# An antibody Fv against a Paenibacillus DUF2642 protein

The starting design is an antibody Fv, modelled with its heavy chain (HC) and light chain (LC) on either side of a loop in the target, a DUF2642 domain-containing protein from Paenibacillus.

Target sequence: MSKNSSSGSRSSGNRSGGGNVQSILSQIGVGTPNIRIRTIGTEHTGVYLGITDGSAIINENGVPRYIKLSKITAVEVGV

Starting design: VH: EVQLVQSGAEVKKPGASVKVSCKASGYTNKLAHFYWVRQAPGQGLEWIGEIILSNGKANFNEKFKSRATLTVDTSTSTAYLELSSLRSEDTAVYYCARHGKELYWGQGTLVTVSS VL: DIQMTQSPSSLSASVGDRVTITCKASQNIFEALAWFQQKPGKAPKGLIYSYDKLYSGVPSRFSGSGSGTDFTLTISSLQPEDFATYYCQQQFNAPKTFGQGTKVEIK

Here is the predicted structure of the unmutated complex.
Amino acid sequence: MSKNSSSGSRSSGNRSGGGNVQSILSQIGVGTPNIRIRTIGTEHTGVYLGITDGSAIINENGVPRYIKLSKITAVEVGV
Amino acid sequence: EVQLVQSGAEVKKPGASVKVSCKASGYTNKLAHFYWVRQAPGQGLEWIGEIILSNGKANFNEKFKSRATLTVDTSTSTAYLELSSLRSEDTAVYYCARHGKELYWGQGTLVTVSS
Amino acid sequence: DIQMTQSPSSLSASVGDRVTITCKASQNIFEALAWFQQKPGKAPKGLIYSYDKLYSGVPSRFSGSGSGTDFTLTISSLQPEDFATYYCQQQFNAPKTFGQGTKVEIK
């Protein structure tokens, strides 16, 4: 039997990069302006509205942008 | 734990300026921002503006934009609100708040404007 | 500016009661609503952000619901320390306006 995901919560050594982005975003208060979130090929700048269901939310000129945490390559503060 | 300590109460005449300080102490991070709220006697809360700690960029309620200045000193984690051309209607308790992972409030600063 | 209207303006309730307070935005603010508690002579205290998420240390009897323009703060079992005025705030666009407040009085 594979020792896969049935015991997978205890799998060793998986260093997925998503945790770093979430850690940074958790330090930004909801409502913070001048936040830029970059993905490959695009970026969104505006008011940070928090994280819901694995996506960060930016109010960009009145339009909420939902950006999957796994797609984020950079978070910029004070832009 | 973060604590916000504001400067003491002020009594001013119409036309004067006031500068309220808000010092954050304890563990702080540079990703947080400050915002300012006031409350006139017997009234609700009114948002004045906000400032990002890391670079000093500010946004204002347009009502205050011509008279308000927000600044930060990142070395001391202190935010400042300066309000000029004071009127009796500016009599209020002024609160600072620091928003990051958590939200912390200062104790408030009473500014009284009377002739 | 986005106007925030709270209802009711005041209420009286007994310890143990379920209390609901509503907040209506003049335009869609999606999930960007916060709730605050303020006791006389004290600074406001954050209860809820992002319409339904509790700040650290806030008792679980407080909950938020709604979306878009209509939001509700619920206190499932009112306690003596919950006597206060409650405010909603939209955090979608500057100026980040507050509702006019709801005073909760305990009999």

Numbering runs sequentially along each chain and follows no antibody scheme. Binder residues are marked HC or LC, and unmarked residues belong to the target. Every structure and binding outcome here is computed, and none has been measured.

The target loop runs from Ile28 to Pro33. HC His99 lies against Gly29 and Val30, HC His33 hydrogen-bonds to Thr32, and LC Lys96 bonds to the backbone of Gly31. HC Glu50 and HC Ile52 meet Pro33, while HC Asn55 and HC Lys57 bond to the backbone at the target's C-terminus. On the other side, LC Phe92 covers Leu49, Asn59 and Gly62.

Each variant is compared with the template, the best design up to that point.

## 1. LC position 93

Would threonine in place of LC Asn93 make this binder worse at binding the target or better? Neither, according to the prediction.

In CDR-L3, LC Asn93 hydrogen-bonds to Asn59 on a target strand. Threonine is also polar but has a shorter reach, and it only grazes Asn59. The bond therefore seems dispensable. The template keeps asparagine.

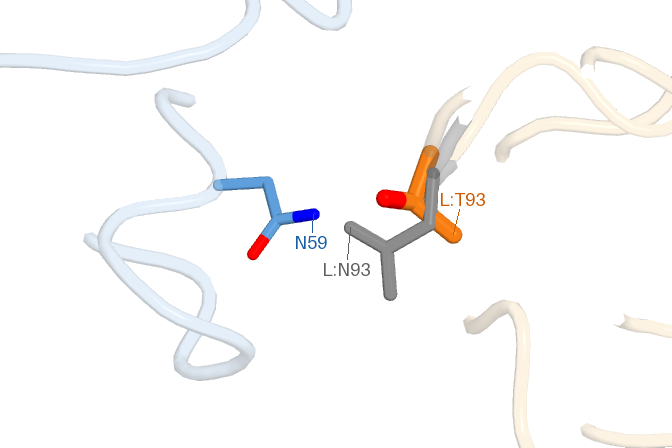
Threonine in place of LC Asn93 beside Asn59, with the old side chain gray, the new one orange and target residues blue. The close-ups each come from a single predicted structure, whose polar contacts are dashed; the text counts only contacts that most of the models share.

## 2. LC position 93

How does proline in place of LC Asn93 alter the interaction with the target? The predicted interaction is diminished.

Proline makes no lasting target contact. Its neighbor LC Phe92 picks up Val47 but loses Gly62 and its backbone bond to Asn59, and HC His99 loses its bond to Val30. Since threonine gives up the side-chain bond harmlessly, the likelier problem is that proline's ring constrains the CDR-L3 backbone. The change is dropped.

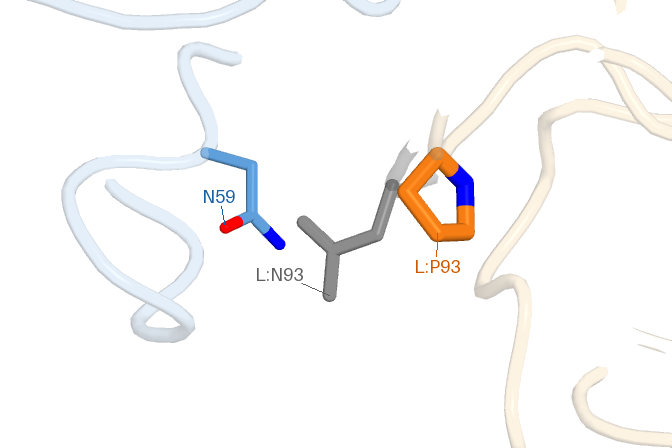
Proline in place of LC Asn93, shown with Asn59.

## 3. LC positions 53 and 91

Do serine in place of LC Lys53 and threonine in place of LC Gln91 reduce how well the binder holds the target? Yes, the modelled hold is reduced.

LC Lys53, in CDR-L2, only brushes Ile51 and Thr52, and serine loses even that. At LC 91, in CDR-L3, both side chains lightly touch Val30, Gly31, Val47 and Leu49. Farther away, HC Leu31 leaves Ile28 and HC Ile52 leaves Asn34. Shortening two side chains may loosen the fit, but their separate effects are unknown. Neither is kept.

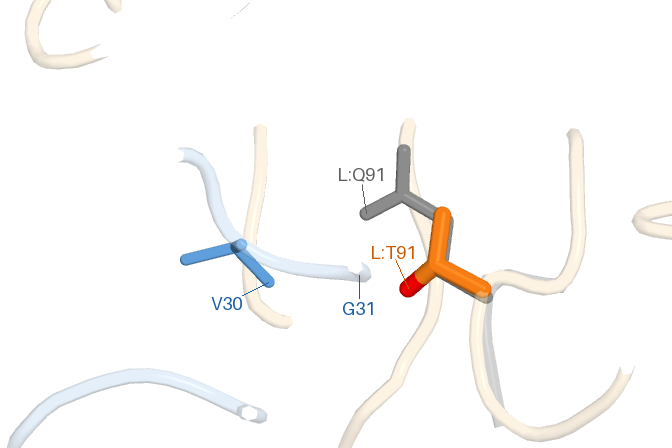
Threonine in place of LC Gln91, shown with Val30 and Gly31.

## 4. HC position 99

Would asparagine in place of HC His99 make binding worse or better? Much better, in the prediction.

This CDR-H3 histidine rests on Gly29 and Val30 and bonds to the Val30 backbone. Asparagine keeps the bond and the Gly29 contact but no longer presses on Val30. HC His33 gains Pro33, while HC Leu31 loses Gln27 and Ile28.

The contacts alone do not explain so large a gain. A compact amide may satisfy the loop's backbone with less crowding than a ring. This variant becomes the template.

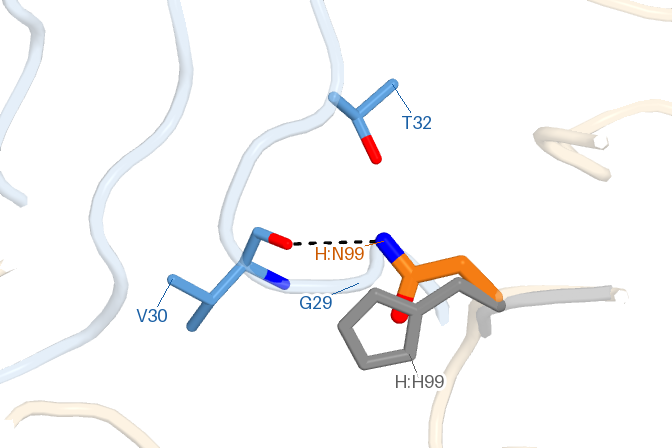
Asparagine in place of HC His99, shown with Gly29, Val30 and Thr32.

## 5. HC position 52

What does tyrosine in place of HC Ile52 do to the interaction? It greatly diminishes it in the model.

In the current template, this CDR-H2 isoleucine sits against Thr32 and Pro33. Tyrosine keeps Thr32 and reaches Val77 and Gly78, but gives up Pro33. The long, polar-tipped ring may be too bulky for a site that suits a smaller aliphatic group. Isoleucine stays.

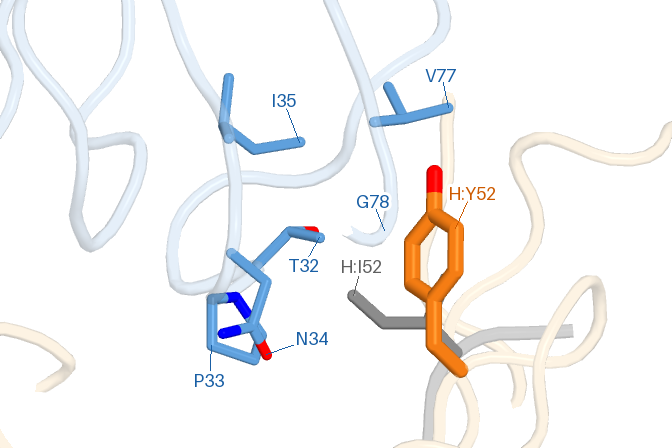
Tyrosine in place of HC Ile52, shown with Thr32, Pro33, Val77 and Gly78.

## 6. HC position 33

Does leucine in place of HC His33 weaken the binder's hold? Yes, the predicted hold is far weaker.

HC His33, in CDR-H1, lies against Thr32 and Pro33 and hydrogen-bonds to Thr32. Leucine touches both residues but cannot make the bond. New contacts from HC Leu31 to Ile28 and from HC Lys57 to Asn34 do not compensate. Histidine's polarity, its flat shape or both may matter here, and it is retained.

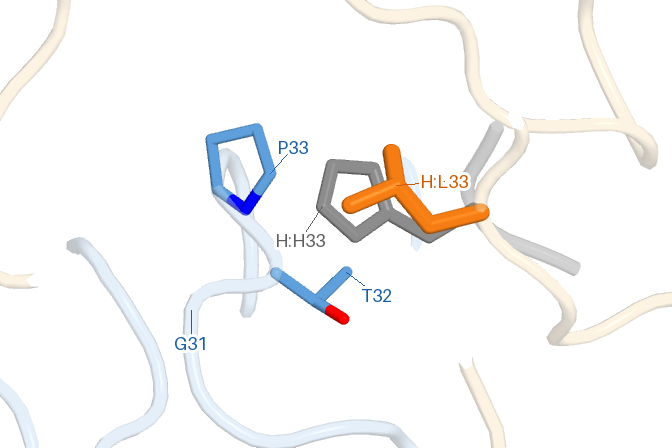
Leucine in place of HC His33, shown with Gly31, Thr32 and Pro33.

## 7. HC position 33

Would phenylalanine in place of HC His33 make the binder worse or better? Much worse, as modelled.

Phenylalanine covers Gly31, Thr32 and Pro33, with no bond to Thr32. Around it, HC Asn99 loses Gly29 and HC Asn29 moves its hydrogen bond to the backbone of Gln27. HC Ile52 gains Gly78, and HC Asn59 bonds to the target's Asn34.

A flat ring alone is apparently not enough. Taken with leucine, this suggests that the site prefers a small, polar ring. The template is unchanged.

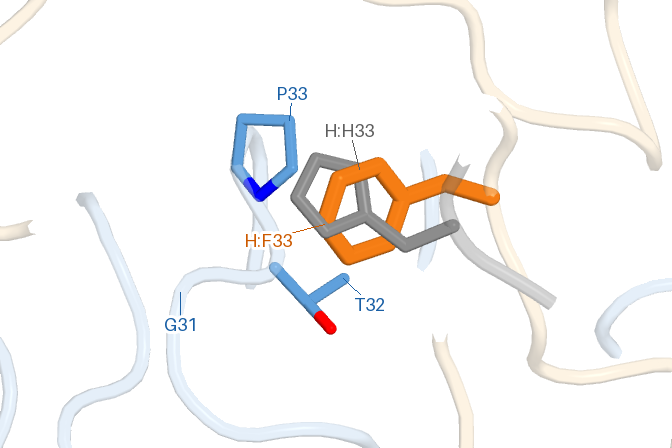
Phenylalanine in place of HC His33, shown with Gly31, Thr32 and Pro33.

## 8. HC positions 33 and 50

How do isoleucine in place of HC His33 and lysine in place of HC Glu50 alter the interaction? The computed interaction is greatly diminished.

Both original residues meet Pro33, with HC Glu50 reaching it from CDR-H2. The variant cannot be placed on the target with confidence, so its contacts are unknown. It removes the polar ring and reverses a nearby charge, and either could be disruptive. Both changes are discarded.

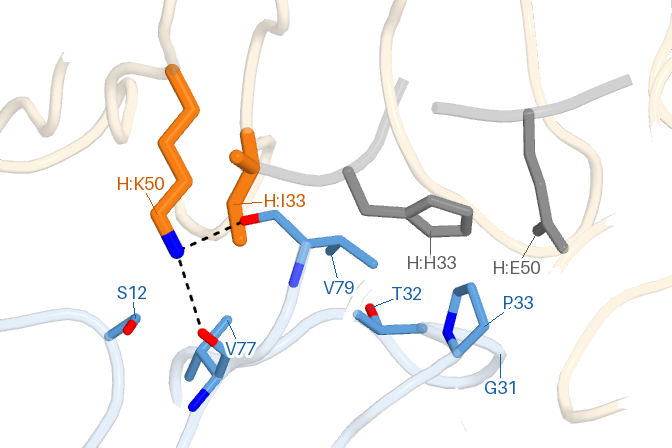
Isoleucine in place of HC His33 and lysine in place of HC Glu50, shown with Gly31, Thr32 and Pro33.

## 9. HC position 101

Does serine in place of HC Lys101 reduce the hold on the target? No, the predicted hold is about the same.

Either side chain at this CDR-H3 position merely skims Ser26 and Gln27 in a target helix, so length and charge seem to count for little. HC Leu31 regains Gln27. HC His33 loses its bond to Thr32 with no net penalty, which suggests that this bond alone does not explain the preference for histidine. The template keeps lysine.

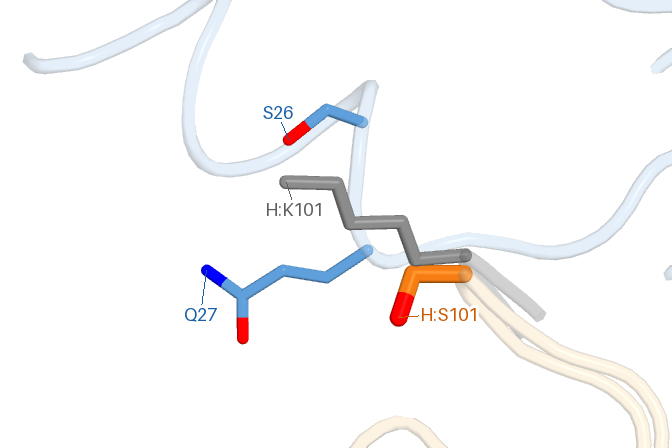
Serine in place of HC Lys101, shown with Ser26 and Gln27.

## 10. HC position 52 and LC position 93

Would leucine in place of HC Ile52, together with threonine in place of LC Asn93, make binding worse or better? Better, the prediction says.

HC Leu52 rests on Pro33 and Asn34, where isoleucine met Thr32 and Pro33. LC Thr93 again trades the bond to Asn59 for a light touch. HC Leu31 gains Gln27, and HC Lys57 loses its bond to the Val79 backbone.

Threonine alone was neutral in the starting design, so leucine is the likelier source of the gain, though it is not tested by itself. Branching farther from the backbone may suit the surface around Pro33. Both changes enter the template.

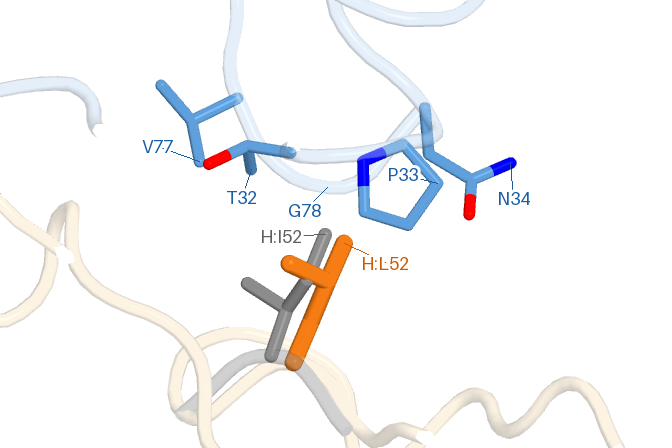
Leucine in place of HC Ile52, shown with Thr32, Pro33 and Asn34.

## 11. LC position 91

How does methionine in place of LC Gln91 affect the interaction? It leaves the modelled interaction essentially unaltered.

In this template, glutamine leans on Val30. Methionine, similar in length but nonpolar, keeps Val30 and adds Gly31. The amide appears unnecessary, but a flexible hydrophobic chain brings no clear benefit. It is not adopted.

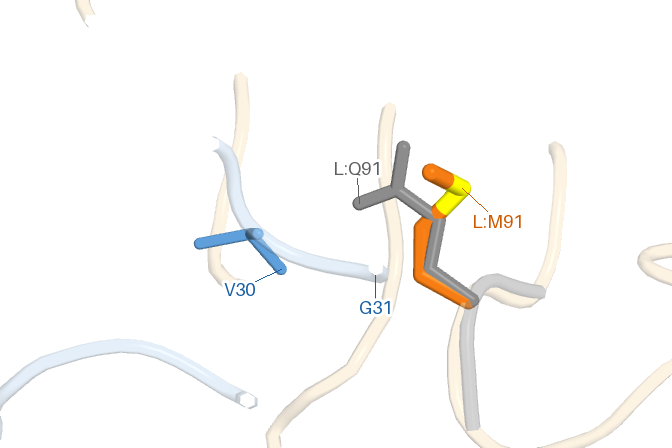
Methionine in place of LC Gln91, shown with Val30 and Gly31.

## 12. HC position 29 and LC position 32

Do aspartate in place of HC Asn29 and isoleucine in place of LC Ala32 loosen the binder's hold? Yes, the predicted hold is sharply reduced.

HC 29, in CDR-H1, only grazes Gln27 before and after. In CDR-L1, isoleucine turns alanine's faint touch on Leu49 into close contact. However, HC Leu52 loses Pro33 and Asn34, and LC Gln91 loses Val30. The added bulk may push the target out of position, or the new charge may be unfavorable; this pair cannot tell which. Neither is carried forward.

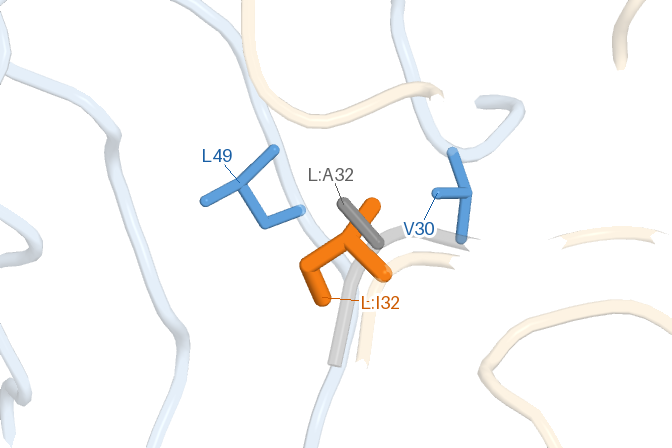
Isoleucine in place of LC Ala32, shown with Val30 and Leu49.

## 13. LC position 91

Would phenylalanine in place of LC Gln91 make this binder worse or better? Better, by the prediction.

Where glutamine rests only on Val30, phenylalanine spans Val30, Gly31 and Leu49. The framework residue LC Tyr49 also closes onto Val30. A broad, rigid ring probably fills the nonpolar space between the target's loop and strand more fully than methionine, which falls short of Leu49. This variant is the new template.

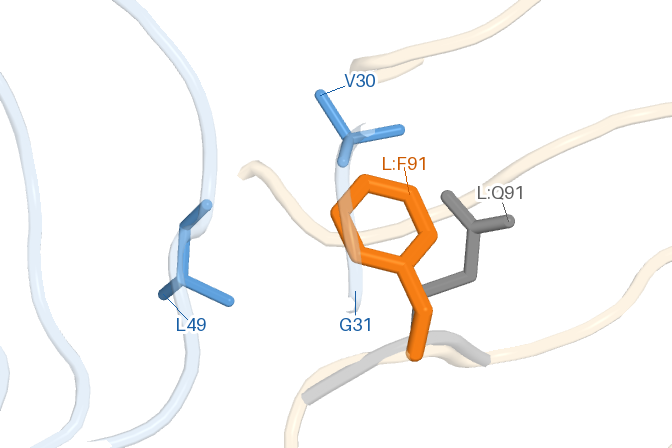
Phenylalanine in place of LC Gln91, shown with Val30, Gly31 and Leu49.

## 14. HC position 52

How does tyrosine in place of HC Leu52 alter the interaction? The predicted interaction is diminished.

Leucine meets Pro33 and Asn34. Tyrosine touches Thr32, Pro33, Val77 and Gly78 and bonds to the Pro33 backbone, while HC Lys57 recovers its bond to Val79. The Asn34 contact goes, as does the packing of HC Asn55 against Gly78.

Tyrosine falls short here even with Pro33 retained, so excess bulk is a better explanation for both tyrosine variants than the loss of that contact. Leucine stays.

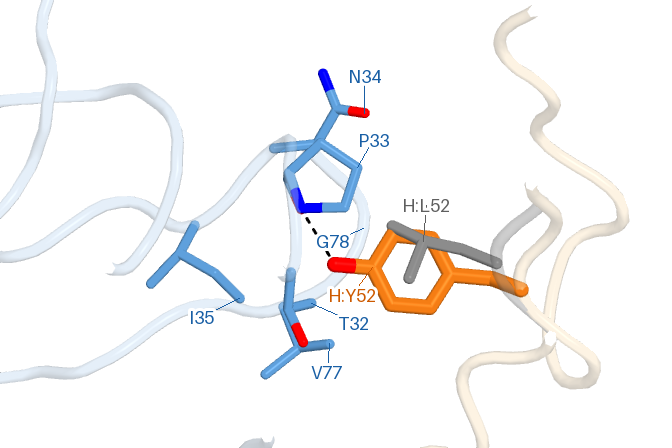
Tyrosine in place of HC Leu52, shown with Thr32, Pro33, Val77 and Gly78.

## 15. LC positions 91 and 92

Do isoleucine in place of LC Phe91 and isoleucine in place of LC Phe92 reduce the hold? Yes, the computed hold is greatly reduced.

LC Ile91 keeps Val30 and Gly31 but misses Leu49. LC Ile92 still touches Asn59 but loses Leu49, Gly62 and the backbone bond to Asn59. LC Glu31 also loses a bond to Tyr66, while HC Lys57 gains Asn34. The shorter, branched side chains seem unable to cover Leu49 as the rings do, though the cost cannot be divided between them. Both phenylalanines remain.

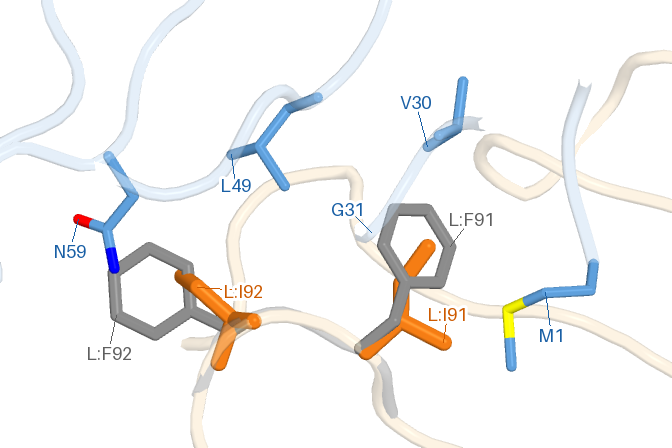
Isoleucines in place of LC Phe91 and LC Phe92, shown with Val30, Gly31, Leu49 and Asn59, with the old binder laid onto the new pose.

## 16. HC positions 99 and 101

Would tryptophan in place of HC Asn99, with serine in place of HC Lys101, make binding worse or better? Far worse, in the model.

Tryptophan lies against Val30 but loses Gly29 and the bond to the Val30 backbone. HC Ser101 forms a backbone-to-backbone bond with Ser26, HC Leu31 gains Ile28, and HC His33 bonds to Thr32.

Serine alone was neutral in an earlier template, so tryptophan is the likelier cause. That fits the idea that a ring at HC 99 crowds the loop. Neither change is kept.

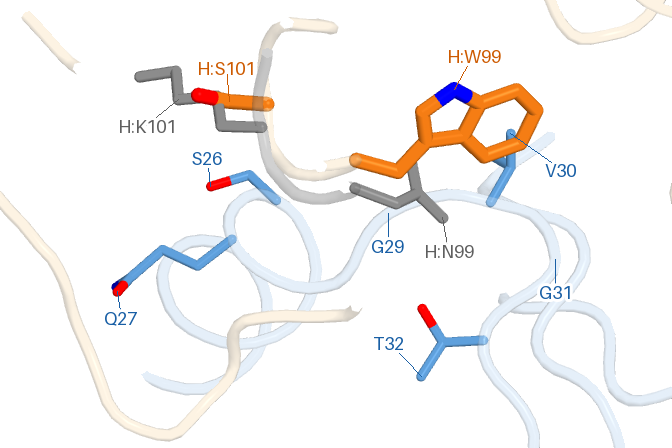
Tryptophan in place of HC Asn99 and serine in place of HC Lys101, shown with Ser26, Gly29 and Val30.

## The final design

The best design comes from variant 13 and carries HC Leu52, HC Asn99, LC Phe91 and LC Thr93. It is predicted to bind far better than the start, with a confidently modelled interface.

Final design: VH: EVQLVQSGAEVKKPGASVKVSCKASGYTNKLAHFYWVRQAPGQGLEWIGEILLSNGKANFNEKFKSRATLTVDTSTSTAYLELSSLRSEDTAVYYCARNGKELYWGQGTLVTVSS VL: DIQMTQSPSSLSASVGDRVTITCKASQNIFEALAWFQQKPGKAPKGLIYSYDKLYSGVPSRFSGSGSGTDFTLTISSLQPEDFATYYCQQFFTAPKTFGQGTKVEIK

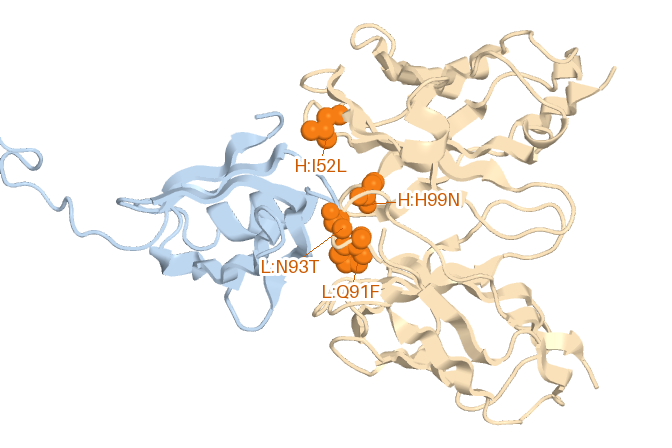
The whole final complex, with the target pale blue, the binder pale orange and the side chains that differ from the start as orange spheres.

## What does this target want from a binder?

The predictions favor a close fit around the loop from Gly29 to Pro33. That means a small polar side chain at HC 99 that can bond to the Val30 backbone, histidine at HC 33 against Thr32 and Pro33, and a medium aliphatic residue such as leucine at HC 52. On the light chain, they favor aromatic rings at LC 91 and LC 92, together covering Val30, Gly31, Leu49 and Asn59. The backbone bonds made by LC Lys96 to Gly31 and by HC Asn55 to Gly78 are present in both the starting and final designs, though neither position is varied.

LC 93 tolerates threonine and HC 101 tolerates serine. The predictions disfavor proline at LC 93, tyrosine at HC 52, nonpolar replacements for HC His33 and probably a large ring at HC 99. Extra contacts and hydrogen bonds often accompany weaker predicted binding here, so a side chain's fit to the loop is a better guide than how much it touches.